# A helical minibinder against ribosome-binding factor A

Our target was ribosome-binding factor A from Gammaproteobacteria, with this sequence: MGNDFSINSRVESKIHRIISETIIHDIKDPRLRNVSINEVKLSSDLGHAKIYCSSLNSSLGTSTELINLISKASGIFKKNIGKRVSLKKIPQLKFIFDEHEQYANQLTVLIDSAIENDSKK

Our starting design was an 86-residue minibinder: SLLKKLRKLKKRELKAYSALRDAMEELQDALEELIKARAKGPKAAKKIKALEKEVKRLEKKAERKKAKLFAEMAIIMKHIAAHEAQ

Predicted structure:
């Protein structure tokens, strides 16, 4: 993550945007329309991309149905990536559900607020 | 200082979060393999049974990692509350 001026970081950002837009505009299954894309991690050879996502109706146990549905939709995501990103090959996509990111974000806000209040004294 | 304590606890919480994320990825991998094996039908029965056992083991692992994460979060919230009472 450090200095994010690398080619991988730029491509990761494009893939993130394309997949998010594909969910909004091209996915018709209502079970997938509530999926949010948190992070894209692209392998160094650009052959594989891990897509960390969450459902707005979150729970610890991601259903096998949701995993299966988004994996079956991989073709439309790859198609849209191929149209908009100039790559030698389109990466294989792996969708990983991470329902706990919101708790980590909420705690960061609390920690930062506590630190700020202390500094004002 | 509170700042040093919170930075240490934040690091512990992020480590617990990362461990849970890794456990959930492992569980998702096993579920995907189970789906593939079930699609092959009864000739994969031995593989299906092994994967069902593995999924159950990984579910228990993920629950332990989740419990650890929430315990770390509770510790942090206790320290923040104690600081605000000063």
């Amino acid at each position: 993550m450090g200095n994010d001026f690398s080619i991988n970081s730029r491509v990761e950002s494009k893939i993130h945007r394309i997949i998010s837009e594909t969910i909004i505009h091209d996915i018709k299954d209502p079970r997938l329309r509530n999926v949010s894309i948190n992070e894209v991690k692209l392998s160094s050879d650009l052959g594989h991309a891990k897509i960390y996502c969450s459902s707005l109706n979150s729970s610890l146990g991601t259903s096998t149905e949701l995993i299966n549905l988004i994996s079956k939709a991989s073709g439309i995501f790859k198609k849209n990536i191929g149209k908009r990103v100039s790559l030698k090959k389109i990466p294989q996509l792996k969708f990983i559900f991470d329902e706990h990111e919101q708790y980590a974000n909420q705690l960061t806000v609390l920690i930062d607020s506590a630190i700020e209040n202390d500094s004002k004294k | 200082s509170l700042l040093k304590k919170l930075r240490k606890l934040k690091k512990r919480e992020l480590k617990a979060y990362s461990a849970l994320r890794d456990a959930m990825e492992e569980l998702q991998d096993a579920l995907e393999e189970l789906i593939k094996a079930r699609a092959k039908g009864p000739k994969a029965a031995k593989k299906i049974k092994a994967l069902e056992k593995e999924v159950k083991r990984l579910e228990k692992k993920a629950e332990r990692k989740k419990a650890k994460l929430f315990a770390e979060m509770a510790i942090i919230m206790k320290h923040i509350a104690a600081h605000e009472a000063q």

Let's walk across the site. The target's strands presented charged side chains, Glu39, Lys50 and Lys94, with Thr64 and Ile67 on a helix to one side. On the other, Asp98 led into a helical stretch running from His100 to Asp118. The binder's first helix spanned all of these regions, while its second lay mainly along that stretch.

Every structure and binding effect I describe was computed, not measured. Each trial changed the best design so far, which I'll call the baseline, and was judged against it.

## The strands and their flanking helices

Trial 1 was Glu25Gly/Ile35Lys/Lys66Val. The binder's Glu25 had formed a salt bridge with the target's Lys50 and rested on Ile96. Ile35 had met target Thr64, while Lys66 only grazed the surface.

With these changes, the binder was predicted to bind less strongly. It could not be placed reliably, so I have no new contacts to describe. Glycine removes the charge and tends to loosen a helix, which may have contributed.

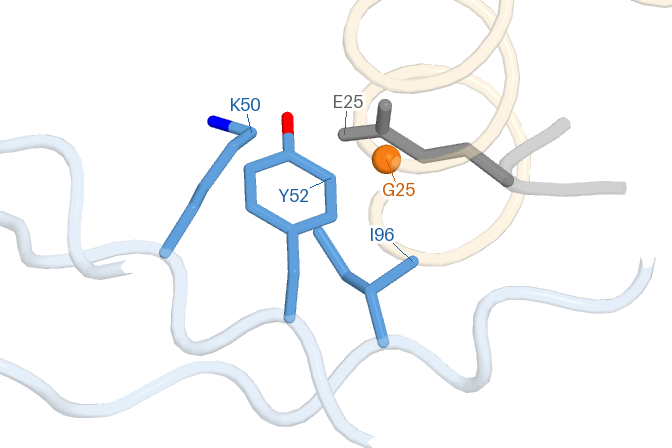
Glu25Gly near target Lys50, Tyr52 and Ile96, with the old side chain in gray, the new in orange and target residues in blue. Only one of the repeated predictions is pictured each time, with dashes for its possible hydrogen bonds; the text counts only contacts that most of the models share.

Trial 2 was Glu13Arg/Leu69Phe. Glu13 had leaned on the target's Leu107, and Leu69 had scarcely reached its His100.

The modelled interface was plausibly about as stable as before, and the baseline stayed. Arg13 hydrogen-bonded to the target's Thr108 and Ala104 backbone, and Phe69 also reached Ala104. Notice that added contacts brought no clear gain.

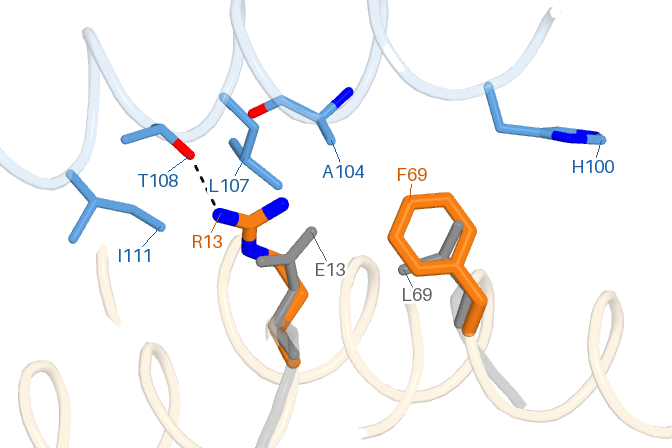
Glu13Arg/Leu69Phe beside target His100, Ala104, Leu107 and Thr108.

Trial 3 was Met24Val/Glu25Trp/Gln28Trp. Met24 had brushed the target's Leu60 and Phe97, and Glu25 had paired with its Lys50. Gln28 had hydrogen-bonded to the target backbone at Phe95 and Phe97.

For this variant, expected binding was weaker than the baseline's, and no dependable pose emerged. Bulky tryptophans probably made poor substitutes for polar side chains with specific partners.

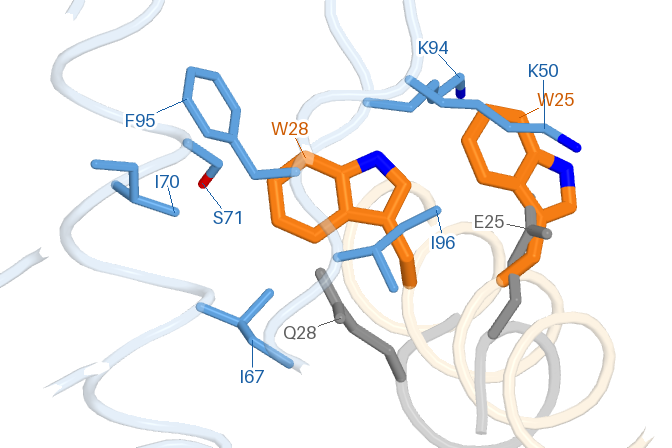
Glu25Trp/Gln28Trp among target Lys50, Ile67, Lys94, Phe95 and Ile96.

Trial 4 was Glu32Leu/Ile35Met. Glu32 had lain against the target's Ile67 while forming a salt bridge with its Lys94, and Ile35 had touched its Thr64.

The changed binder was predicted to bind far more strongly, and it became the baseline. Leu32 and Met35 both settled against target Thr64 and Asn68, with Met35 also reaching Glu65. The target's Lys94 now paired with the binder's Glu25. My reading is that the nonpolar side chains covered this helix better while the lysine kept a partner, though I can't divide the credit between them.

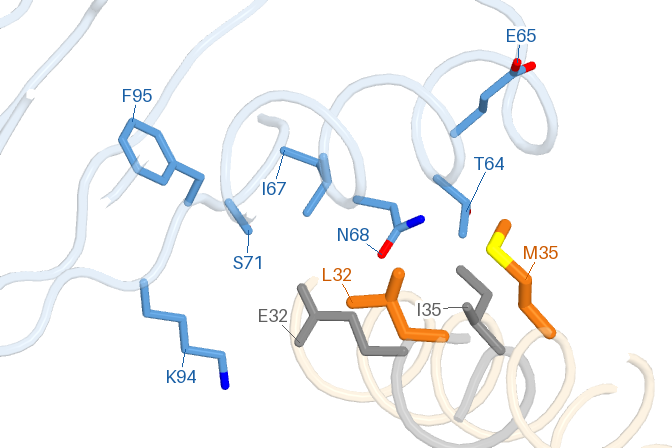
Glu32Leu/Ile35Met with target Thr64, Glu65, Ile67, Asn68 and Lys94.

Trial 5 was Tyr17Met/Glu25Gln/Ile76Phe. Tyr17 had hydrogen-bonded to the target's Asp98, Glu25 had bridged its Lys50 and Lys94, and Ile76 had sat against its Leu107 and Ile111.

The computed interface was plausibly far less stable. The binder's placement was uncertain, but losing both the tyrosine hydroxyl and the glutamate charge could have undone the central polar pairings.

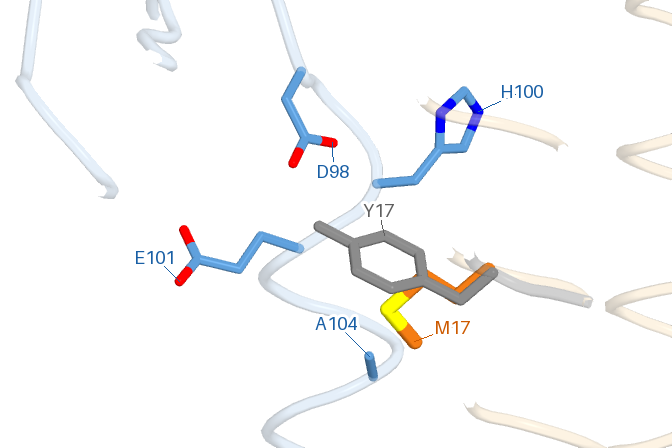
Tyr17Met, laid onto the earlier design's pose, near target Asp98, His100, Glu101 and Ala104.

Trial 6 was Leu2Asn/Gln28Trp/Ile80Phe. Leu2 had touched the target's Asp118, Gln28 had bonded to its strand backbone, and Ile80 had covered its Leu110 and Ile111.

Here the prediction was for much weaker binding than the baseline's. Asn2 found no lasting partner, while Phe80 added target Ala114. Trp28 lay against target Ser63, Ile67 and Phe97, without the backbone hydrogen bonds. A glutamine amide can both donate and accept such bonds, and I suspect that bulk could not replace it.

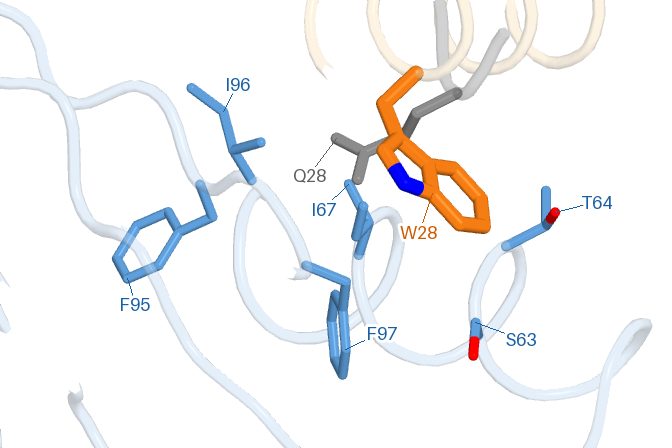
Gln28Trp beside target Ser63, Ile67, Phe95 and Phe97.

Trial 7 was Arg21Gly/Leu32His. Arg21 had formed salt bridges with the target's Glu39 and Asp98 and leaned on its Tyr52. Leu32 had rested on target Thr64 and Asn68.

This binder was predicted to bind far less strongly, with no trustworthy pose. Glycine cannot supply arginine's charge pairing, a likely cost, although the more polar His32 may also have mattered.

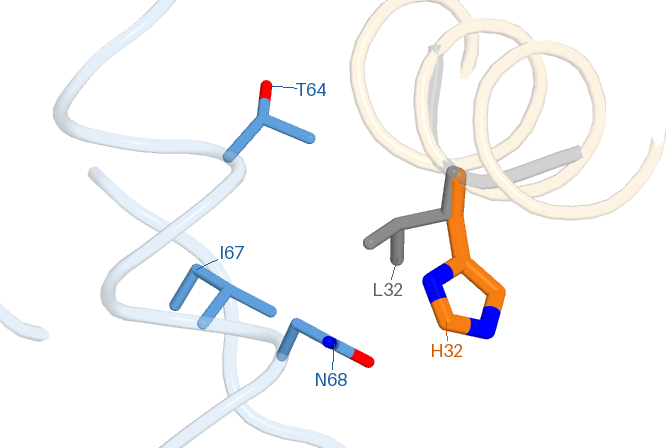
Leu32His, laid onto the earlier design's pose, with target Thr64, Ile67 and Asn68.

## The target's Asp98 and the helical stretch beyond

Trial 8 was Leu2Phe/Lys10Arg/Leu69His. Leu2 had met the target's Asp118 and Lys10 its Ile111, while Leu69 had no consistent partner.

The modelled interface was plausibly more stable, and all three changes joined the baseline. Phe2 extended to target Ala114, Arg10 added a hydrogen bond to target Thr108, and His69 made one to target His100. Elsewhere, binder Met24 and Leu32 gained contact with target Asp98 and Ile67, respectively. Both the packing and the polar bonds may have helped.

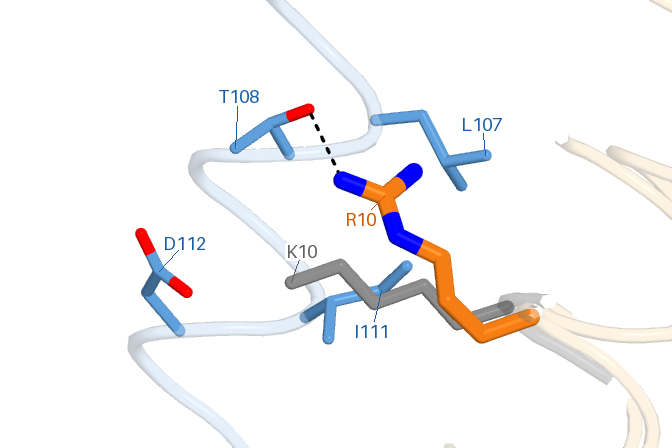
Lys10Arg alongside target Leu107, Thr108, Ile111 and Asp112.

Trial 9 was Leu3Val/Tyr17Arg/Leu31Arg. Leu3 had touched the target's Ile115 and Asp118, and Leu31 had skimmed its Thr64. Tyr17 had bonded to target Asp98 while nestling against His100, Glu101 and Ala104.

Expected binding fell below the baseline's. Val3 lost target Ile115, Arg17 kept only target Ala104, and Arg31 stayed peripheral. Despite the acidic neighbours, a positive charge apparently did not stand in for the tyrosine ring.

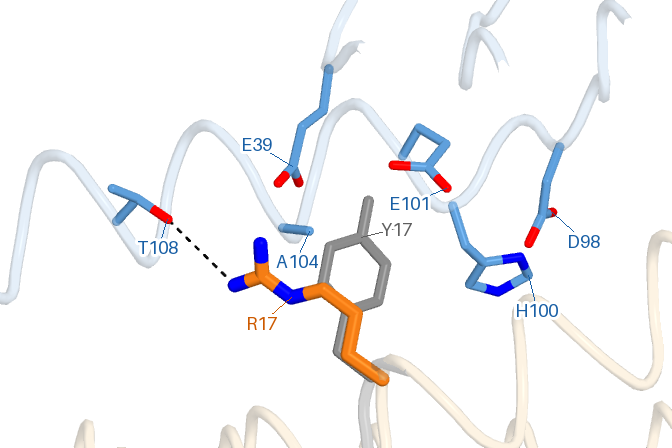
Tyr17Arg among target Glu39, Asp98, His100, Glu101 and Ala104.

Trial 10 was Leu20Phe/Lys66Arg. Both original side chains had rested against the target's His100.

With this pair, the binder was predicted to bind much less strongly. Both replacements still touched His100, and Phe20 reached target Asp98. But binder Tyr17 lost His100, and Gln28 lost its bond to the target's Phe97 backbone. The larger residues may have crowded their neighbours out of position.

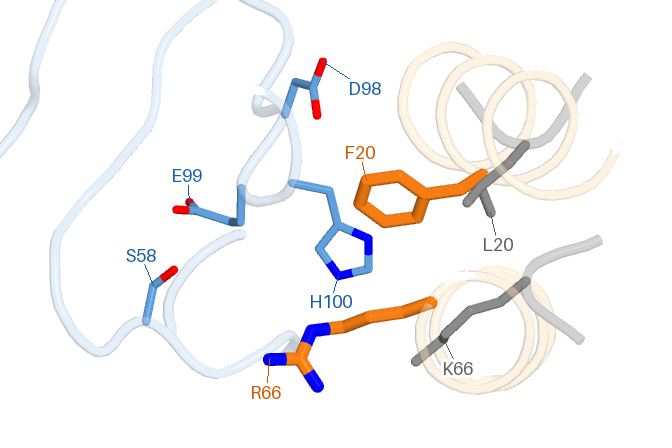
Leu20Phe/Lys66Arg near target Ser58, Asp98, Glu99 and His100.

Trial 11 was Leu3Val/Tyr17Lys. Recall that Leu3 had lain on the target's Ile115 and Asp118, and Tyr17 had bonded to its Asp98.

The computed interface was plausibly less stable. Both new side chains hardly reached the target, and binder Arg21 traded target Asp98 for Glu101, as it had in trial 9. The missing ring is a tempting explanation, but both trials also carried Leu3Val.

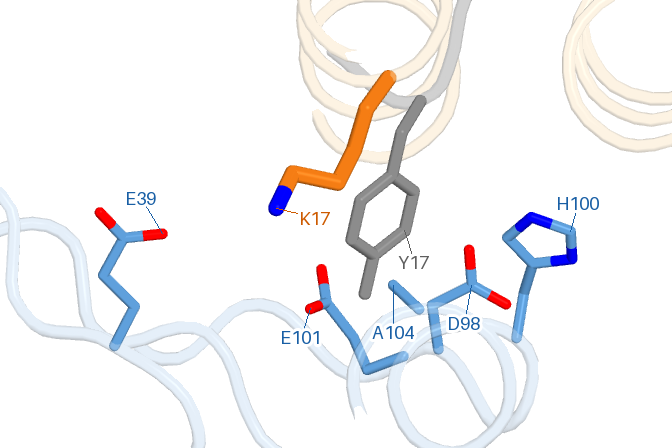
Tyr17Lys with target Glu39, Asp98, His100, Glu101 and Ala104.

Trial 12 was Met24Gln/Leu31Ser. Met24 had contacted the target's Asp98, and Leu31 had grazed its Thr64.

Expected binding was roughly on par with the baseline's, so neither change was kept. Gln24 made only glancing contact, Ser31 settled on target Thr64, and binder Leu27 and Glu59 picked up target Leu60. Small gains and losses may have cancelled.

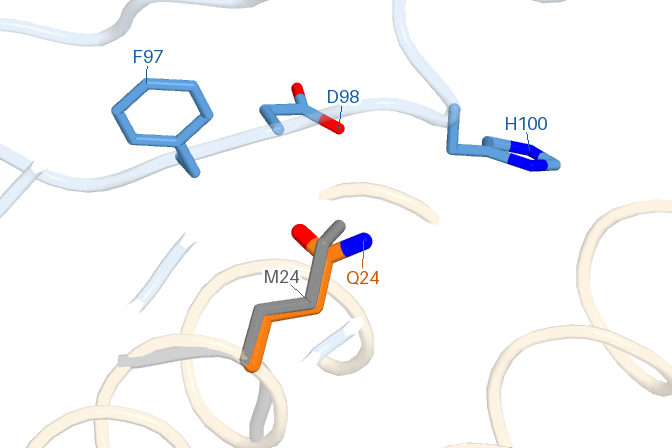
Met24Gln beside target Phe97, Asp98 and His100.

Trial 13 was Arg10Gln/Leu20Phe/Leu32Val. Arg10 had bonded to the target's Thr108, Leu20 had met its His100, and Leu32 had spanned its Thr64, Ile67 and Asn68.

So changed, the binder was predicted to bind less strongly. Gln10 kept target Ile111 but lost the hydrogen bond, Phe20 stayed on His100, and Val32 only brushed Ile67. Shorter reach at positions 10 and 32 was a plausible cause, though Phe20 had also appeared in trial 10.

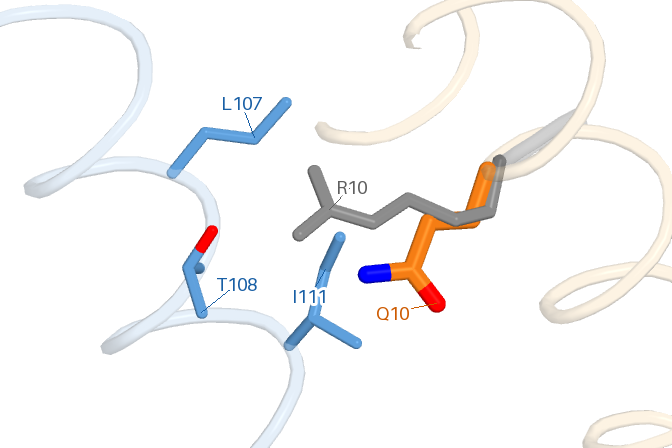
Arg10Gln near target Leu107, Thr108 and Ile111.

Trial 14 was Arg10Lys/Met77Leu/Ile80Leu. Arg10 had engaged the target's Thr108 and Ile111, Met77 its Leu110, and Ile80 its Leu110, Ile111 and Ala114.

The modelled interface plausibly lost stability. Lys10 preserved arginine's contacts, but Leu77 shifted to target Leu107 and Leu80 retained only Leu110. These were chemically mild changes, so side-chain shape probably mattered on this hydrophobic face.

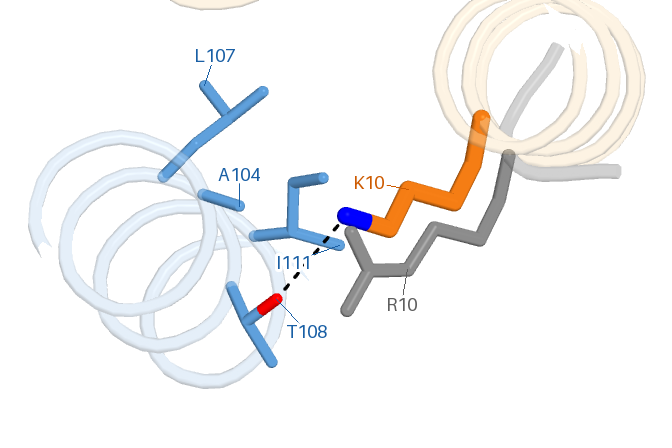
Arg10Lys alongside target Ala104, Leu107, Thr108 and Ile111.

## The charged centre and the packing around it

Trial 15 was Arg21Ile/Glu25Trp/His83Asn. Arg21 had paired with the target's Glu39 and Asp98, Glu25 with its Lys50 and Lys94, and His83 had hydrogen-bonded to its Asp118.

For this variant, expected binding was far weaker than the baseline's. Ile21 made no persistent contact, Trp25 lay on target Lys94 and Ile96 without salt bridges, and Asn83 scarcely met the target. Leaving those target charges without their binder partners was probably costly.

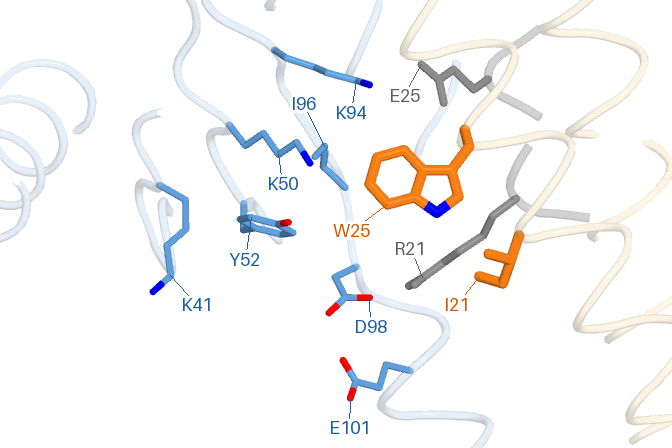
Arg21Ile/Glu25Trp among target Lys50, Tyr52, Lys94, Ile96 and Asp98.

Trial 16 was Leu6Met/Met24Ala/Met35Leu. Leu6 had touched the target's Ile115, Met24 its Asp98, and Met35 its Thr64 and Asn68.

This binder was predicted to hold the target less strongly. Met6 and Ala24 fell out of steady contact, Leu35 kept only Asn68, and binder His69 lost its bond to target His100. Several small losses seem to have added up.

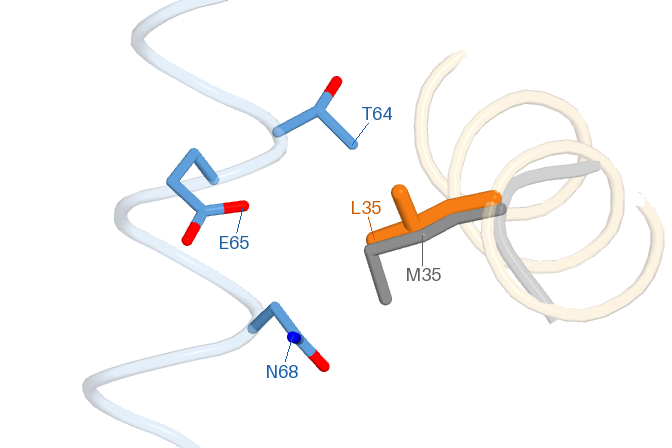
Met35Leu beside target Thr64, Glu65 and Asn68.

Trial 17 was Leu3Phe/Arg21Lys/Glu25Asp. Leu3 had rested on the target's Ile115 and Asp118, while Arg21 had paired with its Glu39 and Asp98, and Glu25 with its Lys50 and Lys94.

The computed interface was plausibly much less stable, even with every charge preserved. Phe3 kept its partners and Asp25 its salt bridges, but Lys21 held only Glu39. Binder Gln28 also lost its bond to the target's Phe95 backbone. I infer that length and geometry mattered here as well as charge.

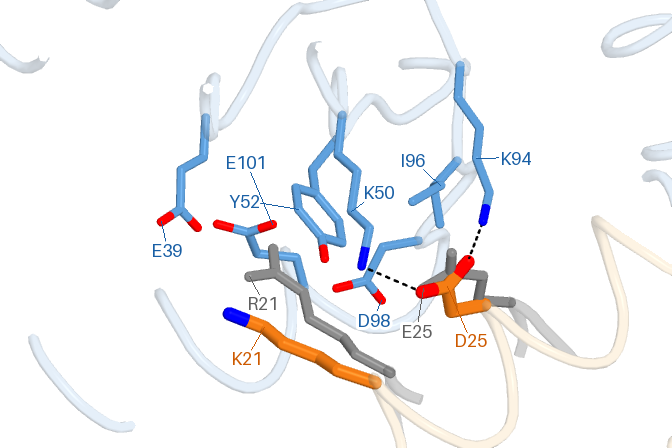
Arg21Lys/Glu25Asp with target Glu39, Lys50, Tyr52, Lys94 and Asp98.

Trial 18 was Leu6Val/Leu20Thr/Lys66His. Leu6 had leaned on the target's Ile115, and Leu20 and Lys66 on its His100.

Expected binding was weaker than the baseline's. Thr20 and His66 both met His100, the histidine adding a hydrogen bond, but Val6 lost Ile115. Binder Leu3, Met24 and Leu32 also shed contacts, which perhaps outweighed the new bond.

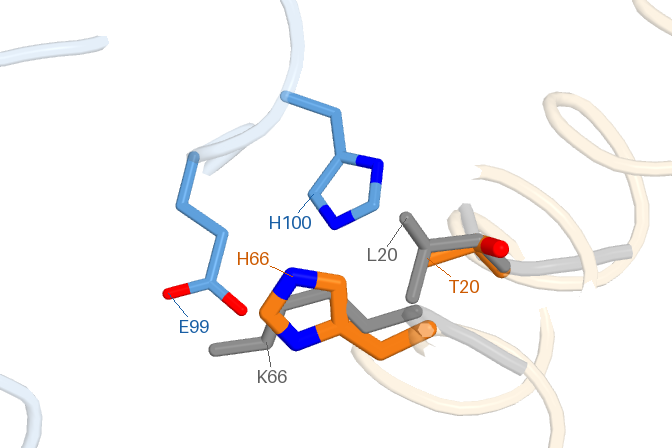
Leu20Thr/Lys66His near target Glu99 and His100.

## The whole interface

The best design overall came from trial 8. It carried Leu2Phe/Lys10Arg/Glu32Leu/Ile35Met/Leu69His and was predicted, with a confident pose, to bind far more strongly than the start.

Here is its sequence: SFLKKLRKLRKRELKAYSALRDAMEELQDALLELMKARAKGPKAAKKIKALEKEVKRLEKKAERKKAKHFAEMAIIMKHIAAHEAQ

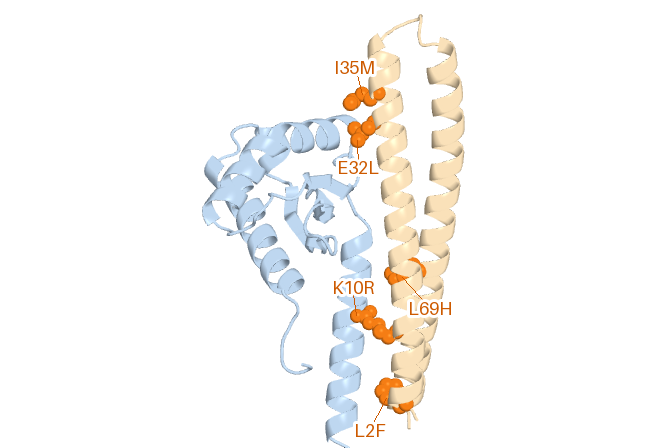
The whole final complex, with the target pale blue, the binder pale orange and side chains that differ from the start as orange spheres.

So what did this target want? Changes always came in groups, so my answer for any one position is an inference.

At the centre, the predictions favored precise polar partners on the binder: Tyr17 against target Asp98, Arg21 reaching Glu39 and Asp98, Glu25 between Lys50 and Lys94, and Gln28 bonding to the strand backbone. Against the target's Thr64 helix, they favored nonpolar side chains with enough reach, Leu32 and Met35.

Along the target's long helical stretch, they favored hydrophobic cover from binder Phe2, Leu3, Leu6, Ile76, Met77 and Ile80, with hydrogen bonds from Arg10 and His69. Binder positions 24 and 31 tolerated a polar pair of replacements.

The predictions went against variants that put glycine or tryptophan in the polar centre, added bulk at position 20 beside target His100, or shortened the packing residues. Even keeping the same charges at positions 21 and 25 was no guarantee, so the choice they favored there was full-length arginine and glutamate.